Client: The target is an outer membrane lipoprotein BamD-like domain-containing protein from unclassified Candidatus Omnitrophota: MRMRVWIILTGWLLFVPASGYAGEVDALYAKALQAARAGRVDFVFMYCNQIDREYPRSRYREQVLFAKGEYFYELPAHALAKEAFEKVLEEYPQSPAKLFVLSYLHKIAEAEGKAESIERFRKEILTLRQVGLVFKETKEYNYSSPFYRSYRAVFYIDKVEFYRGGELFAAVSQ

The starting nanobody, numbered sequentially, is: EVQLVESGGGVVQPGGSLRLSCVASRIQFNGLGTAWYRQTPGNQRDWLATIFVNDPPFYADSVKGRFTVSRDNAKNTVYLQMNSLRPEDTALYYCRDGDRDYWGQGTLVTVSS

In silico complex, binder last:
Amino acid sequence: MRMRVWIILTGWLLFVPASGYAGEVDALYAKALQAARAGRVDFVFMYCNQIDREYPRSRYREQVLFAKGEYFYELPAHALAKEAFEKVLEEYPQSPAKLFVLSYLHKIAEAEGKAESIERFRKEILTLRQVGLVFKETKEYNYSSPFYRSYRAVFYIDKVEFYRGGELFAAVSQ
Amino acid sequence: EVQLVESGGGVVQPGGSLRLSCVASRIQFNGLGTAWYRQTPGNQRDWLATIFVNDPPFYADSVKGRFTVSRDNAKNTVYLQMNSLRPEDTALYYCRDGDRDYWGQGTLVTVSS
Repeated sequence: MRMRVWIILTGWLLFVPASGYAGEVDALYAKALQAARAGRVDFVFMYCNQIDREYPRSRYREQVLFAKGEYFYELPAHALAKEAFEKVLEEYPQSPAKLFVLSYLHKIAEAEGKAESIERFRKEILTLRQVGLVFKETKEYNYSSPFYRSYRAVFYIDKVEFYRGGELFAAVSQ
Repeated sequence: EVQLVESGGGVVQPGGSLRLSCVASRIQFNGLGTAWYRQTPGNQRDWLATIFVNDPPFYADSVKGRFTVSRDNAKNTVYLQMNSLRPEDTALYYCRDGDRDYWGQGTLVTVSS
């Protein structure tokens, strides 16, 4: 079918997708989404890494960096996960994923036994809780990454709990 | 049934080298996240390196510069070249196919000081 289509549609053989650079990155992102639906975890990463390498200024950069962080964490490749997550915080300080990036960085700090980092991320999370709880006793935040997981955070007066796909992933207390 | 078989482990002195092999049966390594791990008794498996079909390999900081992962598609084999070996590299070494979560049985590397 594909080969015979461009003989019939000479414009198809000569038709490089009209959307040059933008069309190429959109196609890679679509392939990553398709791989995610098929449960092809390594293919998702491969397409995301290609977007990051070849199209570092694409409109998908935030989602790609977060996805790379998610992938590296599960290996686990904590140094690489930390690098990706830190770029999310640096480049996208208003990211809807920020709270969940902090939860990952806190978990990495715990696994590495780095007490100063553990305390820093705990305080940062609890500061966000205090701002988020103005005149409330609880609050909930949700985030769905494009490829891998859904996330939920619950603010309480004395703690924050983080969930990945319904399972408790992390918690910080005053 | 898919099987991954590691080989090439042995006893080596500090500073020495070994090359580990991972051979797959009933699947082709198509570069979809073949990885090397190691494990010491009582500990979780540590990720070491991953090789993909279209990207340079990724390495853990603890082995970067000392270990190199490569593949030979004709032999359906992934390799881990380990140089400048240290006593802390003593472990059982595994390969893994990430998308299908297949693991080998492991090959023992002992670096005696």

Consultant: All structures and mutation effects here come from computer prediction, not measurement.

Client: What does D55Y/D99F do?

Consultant: Predicted binding is weaker. In the starting binder, Asp55 in CDR2 and Asp99 in CDR3 form salt bridges with the target's Arg53 and Arg40, respectively. Aromatic rings cannot supply those charge pairs, and the variant has no reliable placement. Either mutation could be responsible.

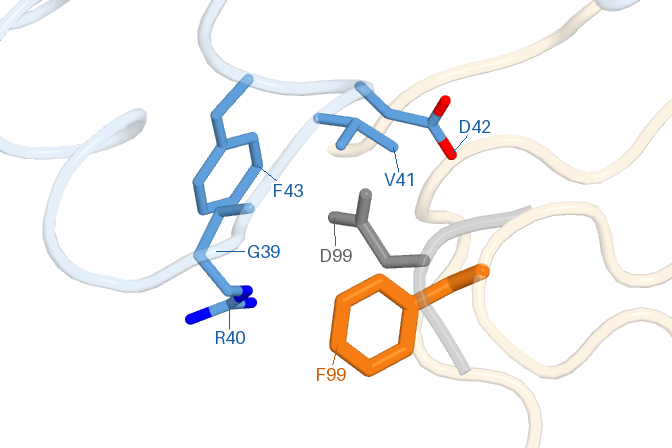
D99F near target residues Gly39 to Phe43, with the old side chain gray, the new one orange and the target blue. Only one of the repeated predictions is pictured each time, with dashes for its possible hydrogen bonds; the description keeps to bonds found in a majority of the models.

Client: And G98P, in CDR3?

Consultant: It is a better predicted binder and becomes the best design so far. Gly98 only grazes the target's Asp42, whereas proline rests against it. The ring adds surface and may also stiffen the loop in a useful shape.

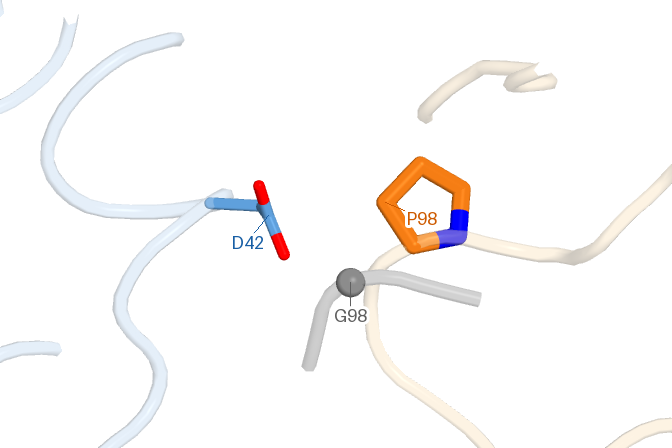
G98P beside the target's Asp42.

Client: What about adding L32W/D99Y/R100F?

Consultant: Predicted binding is much weaker, with no convincing complex. The binder's Leu32, in CDR1, had lain against the target's Phe43 and Met46, and Asp99 had paired with its Arg40; binder Arg100 had no consistent partner. Three new aromatics may crowd the site, but their effects cannot be separated.

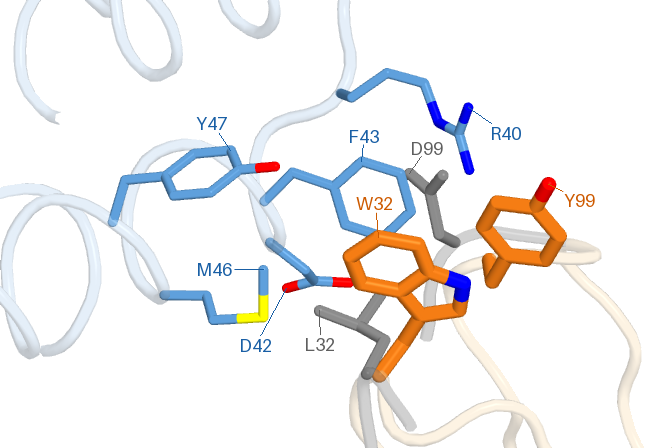
L32W and D99Y near the target's Arg40, Asp42, Phe43 and Met46.

Client: How does D55W/P98Y fare?

Consultant: It is a far poorer predicted binder. It gives up binder Asp55's hydrogen bond to target Asn49 and salt bridge to Arg53, along with the proline against target Asp42. Its position is uncertain, so whether bulk or lost contacts matter more is unclear.

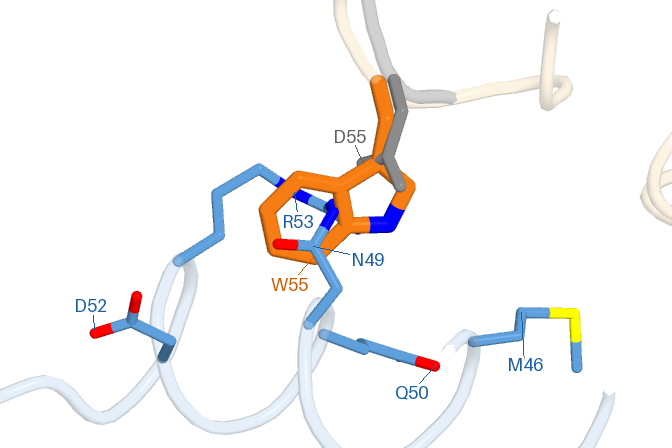
D55W overlaid on the earlier pose, near the target's Asn49 and Arg53.

Client: What does F52P do in CDR2?

Consultant: Predicted binding becomes much weaker, and no dependable pose emerges. The binder's Phe52 sits against the target's Asp42 and Phe45. Proline probably cannot cover that surface and may distort the backbone too.

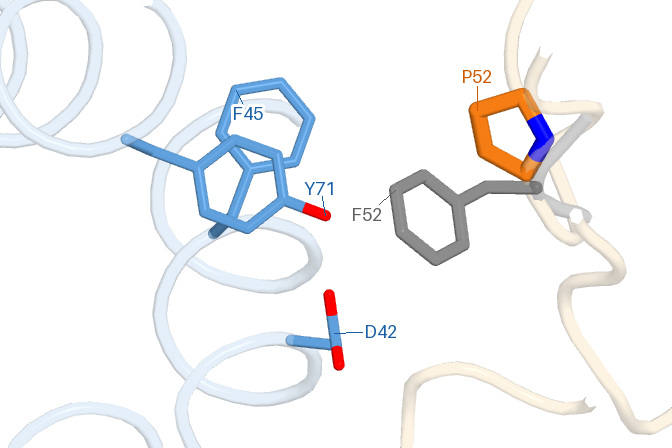
F52P overlaid on the earlier pose, near the target's Asp42, Phe45 and Tyr71.

Client: And L32Y/N54D?

Consultant: That pair makes a poorer predicted binder. Binder Leu32 had contacted the target's Phe43 and Met46, while Asn54 in CDR2 only brushed its Arg53. Tyrosine might fit less well than leucine, but without a trustworthy pose the cause remains open.

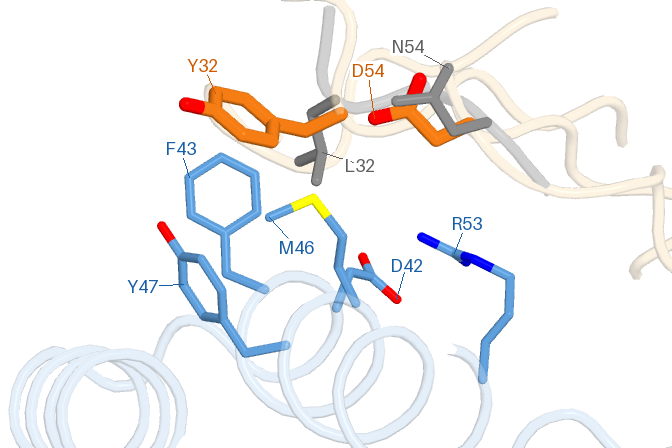
L32Y and N54D near the target's Phe43, Met46 and Arg53.

Client: What happens with F58W, also in CDR2?

Consultant: Predicted binding is far weaker. The binder's Phe58 nestles among the target's Phe45, Tyr71, Phe72, Leu75 and Leu80, a largely hydrophobic patch. The variant cannot be placed confidently; tryptophan's double ring may be too large.

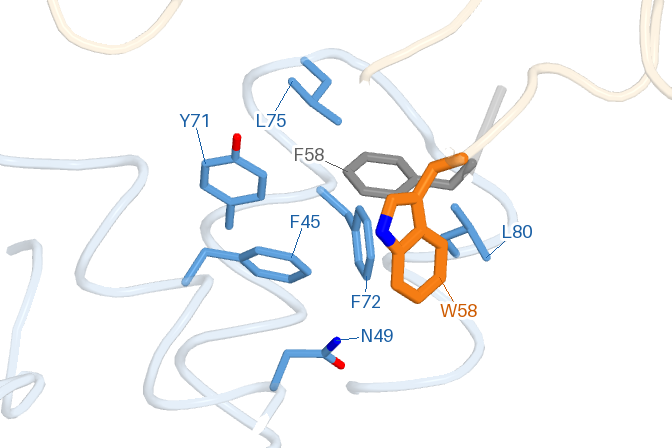
F58W among the target's Phe45, Tyr71, Phe72, Leu75 and Leu80.

Client: What about the smaller F58L?

Consultant: This too is a much poorer predicted binder, with an uncertain pose. Leucine is hydrophobic but lacks the flat ring, which suggests that the target's Phe45 and Phe72 need a particular shape as well as a greasy surface.

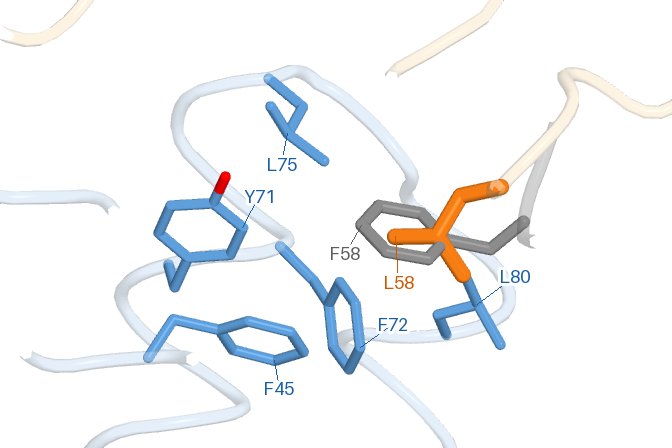
F58L near the target's Phe45, Phe72 and Leu80.

Client: And F58Y?

Consultant: Predicted binding is weaker. Tyrosine hydrogen-bonds to the target's Asn49 and keeps Phe72 and Leu80, but loses Phe45, Tyr71 and Leu75. Binder Phe52 and Asp99 gain contacts with target Tyr71 and Asp42, respectively, apparently without compensating. The hydroxyl may shift the ring from its preferred seat.

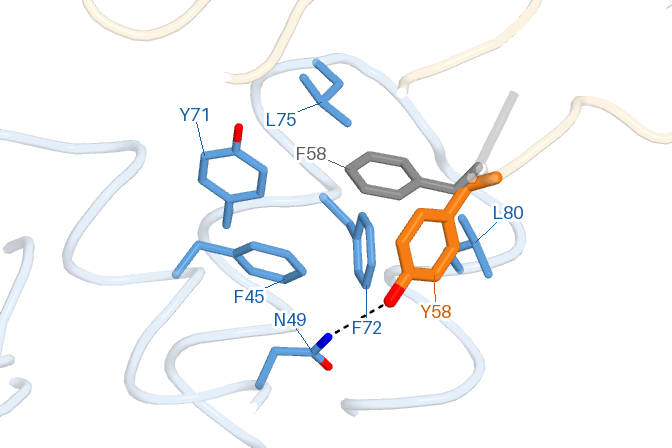
F58Y near the target's Phe45, Asn49, Phe72 and Leu80.

Client: What comes of N54D/D55S?

Consultant: The result is a far poorer predicted binder, with no credible placement. The binder's acid moves one position along, giving up Asp55's bonds to the target's Asn49 and Arg53. That loss may contribute, though neither mutation is isolated.

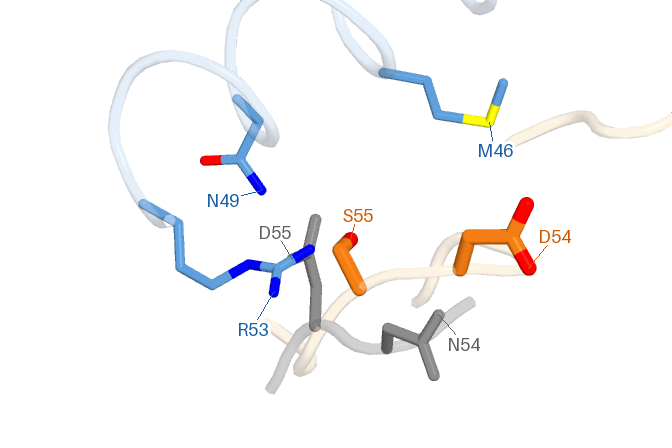
N54D and D55S near the target's Met46, Asn49 and Arg53.

Client: What does D99Q do?

Consultant: Predicted binding is stronger, so it joins G98P in the best design so far. The salt bridge to target Arg40 goes, but Gln99 hydrogen-bonds to the backbone of the target's Gly39, Val41 and Asp42 and lies along Arg40 to Asp42. A neutral amide can both donate and accept hydrogen bonds, and probably avoids repelling Asp42. Elsewhere, the binder's framework Tyr37 bonds to the backbone of target Leu75, while binder Leu32 loses its hydrophobic contacts.

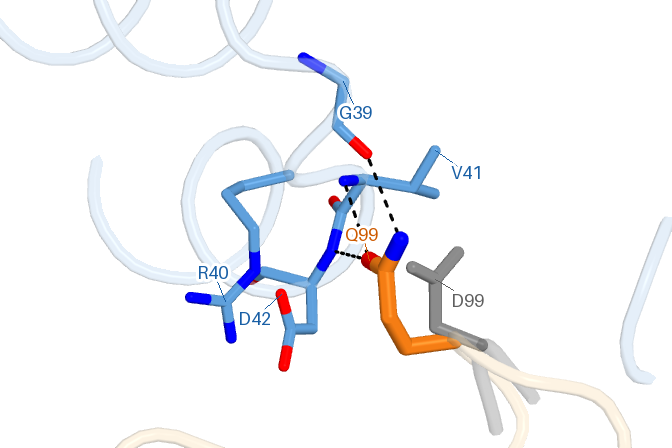
D99Q beside target residues Gly39 to Asp42, with the earlier binder overlaid on the new pose.

Client: How about D55N/F58I on that design?

Consultant: Predicted binding is much weaker, and the complex is poorly defined. Asparagine cannot keep the salt bridge to target Arg53, and isoleucine removes the ring facing the target's Phe45, Phe72 and Leu80. The earlier Phe58 variants suggest that losing the ring could be enough.

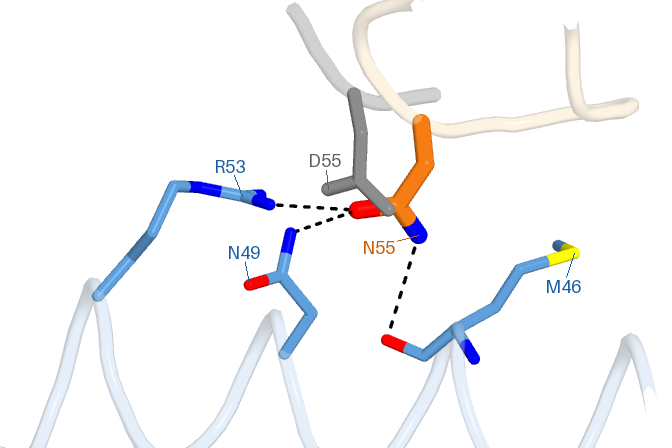
D55N near the target's Met46, Asn49 and Arg53.

Client: And G31L/V53P?

Consultant: Together they give a better predicted binder, and both are carried forward. The contacts explain little: Leu31 in CDR1 has no steady partner, and Pro53 in CDR2 touches target Met46 less than valine did. Binder Leu32 does regain target Phe43. Both mutations restrict backbone freedom, so better loop shapes are a possible reason.

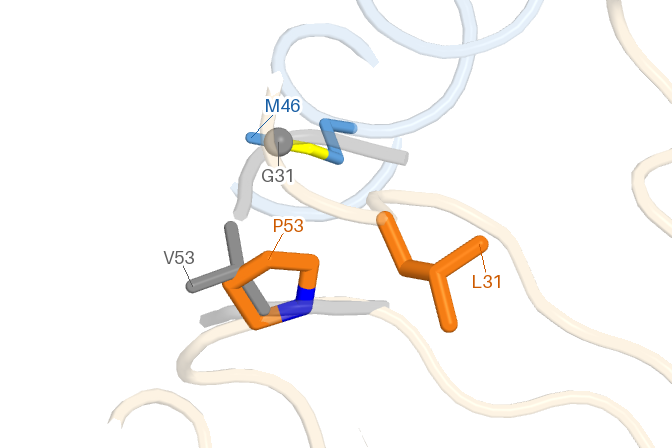
G31L and V53P with the target's Met46, the earlier binder overlaid on the new pose.

Client: What is the effect of F58M?

Consultant: Far weaker predicted binding, without a reliable pose. Binder Phe58 here contacts the target's Phe45, Asn49, Phe72 and Leu80. Flexible methionine apparently cannot stand in for a rigid ring.

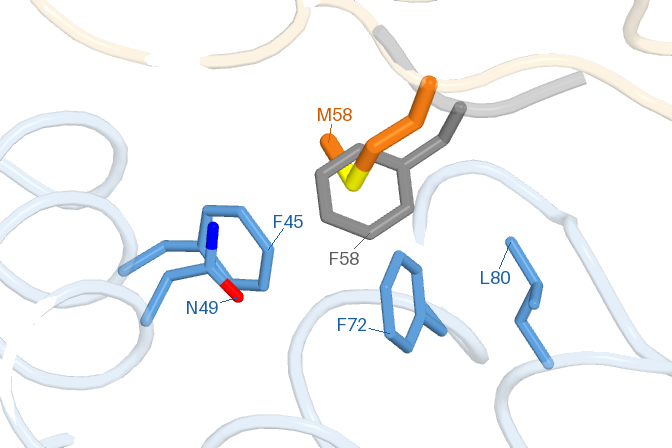
F58M among the target's Phe45, Asn49, Phe72 and Leu80.

Client: What about G33A/N54D/D55G?

Consultant: Predicted binding is stronger, and all three enter the best design so far. Ala33 in CDR1 settles against the target's Asp42, binder Asp54 meets target Met46, and Leu31 takes over from Leu32 against target Phe43. Gly55 gives up the bonds to the target's Asn49 and Arg53, so those are dispensable here. Glycine may permit a turn that serine did not, but the alanine and earlier mutations also differ, so no single change earns the credit.

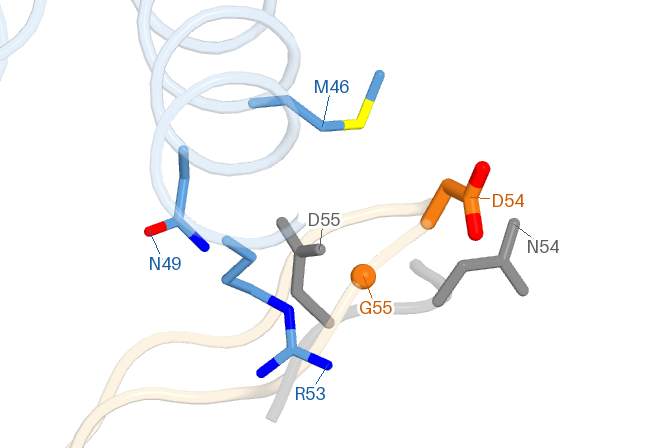
N54D and D55G near the target's Met46, Asn49 and Arg53.

Client: How does F58L behave in this background?

Consultant: It makes a much poorer predicted binder. Leucine still touches the target's Phe45 and Phe72 but misses Asn49 and Leu80. Binder Leu31 also loses target Phe43, and binder Arg96 and Pro98 lose target Leu75, suggesting that the ring helps seat the whole interface.

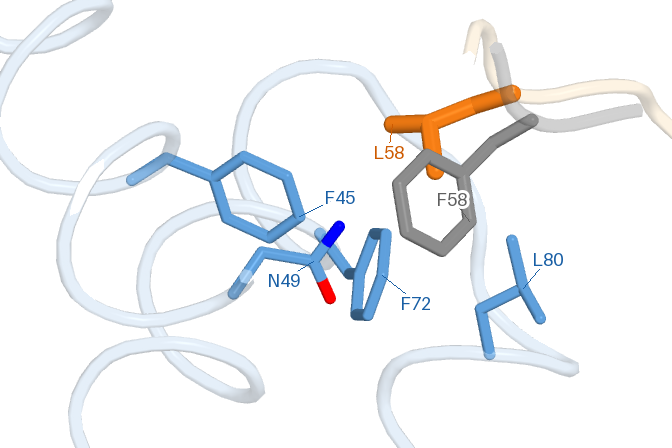
F58L with the target's Phe45, Asn49, Phe72 and Leu80.

Client: And R96K, in CDR3?

Consultant: Predicted binding is far weaker. The binder's Arg96 hydrogen-bonds to the backbone of target Leu75. Lysine keeps the charge but finds no steady partner, and binder Pro98 loses Leu75 too. Arginine's reach and hydrogen-bonding geometry seem to matter more than charge alone.

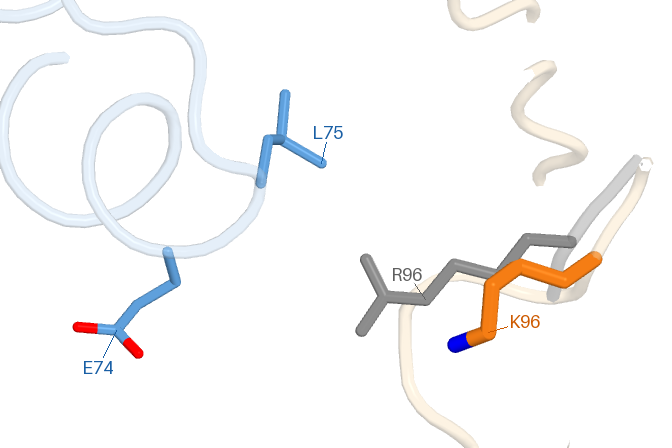
R96K near the target's Glu74 and Leu75.

Client: What does L31T/F58Y give?

Consultant: A much poorer predicted binder. Thr31 still touches target Phe43, but the binder's backbone hydrogen bond to target Arg40 disappears, as does Tyr37's packing against target Leu75. Tyr58 keeps the ring's contacts and adds a hydrogen bond to target Asn49. These modest shifts hardly explain so large a drop, and either mutation may contribute.

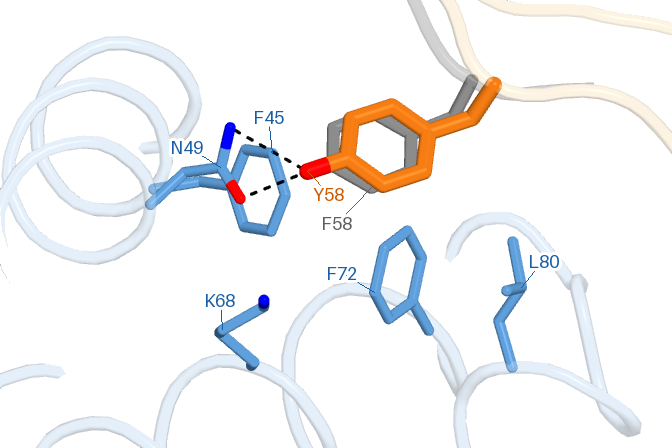
F58Y among the target's Phe45, Asn49, Phe72 and Leu80.

Client: Which design is best overall?

Consultant: The one carrying G31L/G33A/V53P/N54D/D55G/G98P/D99Q, a far better predicted binder than the start, with a confidently modelled interface: EVQLVESGGGVVQPGGSLRLSCVASRIQFNLLATAWYRQTPGNQRDWLATIFPDGPPFYADSVKGRFTVSRDNAKNTVYLQMNSLRPEDTALYYCRDPQRDYWGQGTLVTVSS

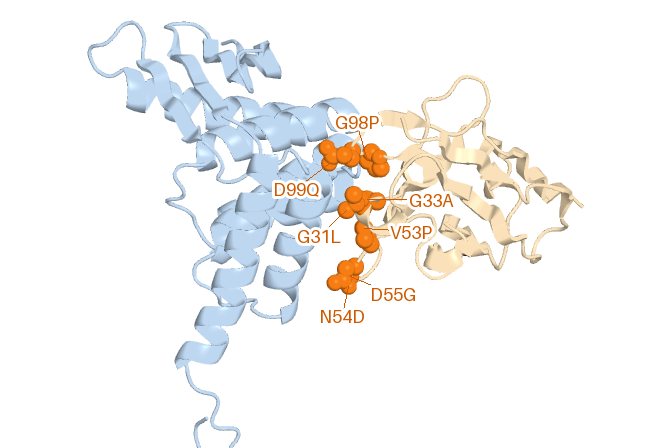
The final complex, with the target pale blue, the binder pale orange and side chains that differ from the start as orange spheres.

Client: What does this target want from a binder?

Consultant: The predictions favor phenylalanine at binder position 58, against the target's Phe45, Phe72 and Leu80, and at 52, against its Asp42, Phe45, Met46 and Tyr71. They also favor hydrogen bonds to the target's backbone: a neutral glutamine at 99 for Gly39, Val41 and Asp42, and arginine at 96 for Leu75. The binder's Tyr37, Trp47 and Pro98 also cover Leu75.

Around the target's Asp42, Phe43 and Met46, they favor binder Leu31, Ala33, Pro53 and Asp54, with Gly55 alongside, though these are supported only in groups.

They argue against replacing Phe58, swapping Phe52 for proline or Arg96 for lysine, and adding aromatics at binder positions 32, 55, 98, 99 or 100, although those appear only in combinations. Salt bridges to the target's Arg40 and Arg53 look expendable when close packing and backbone hydrogen bonds take their place.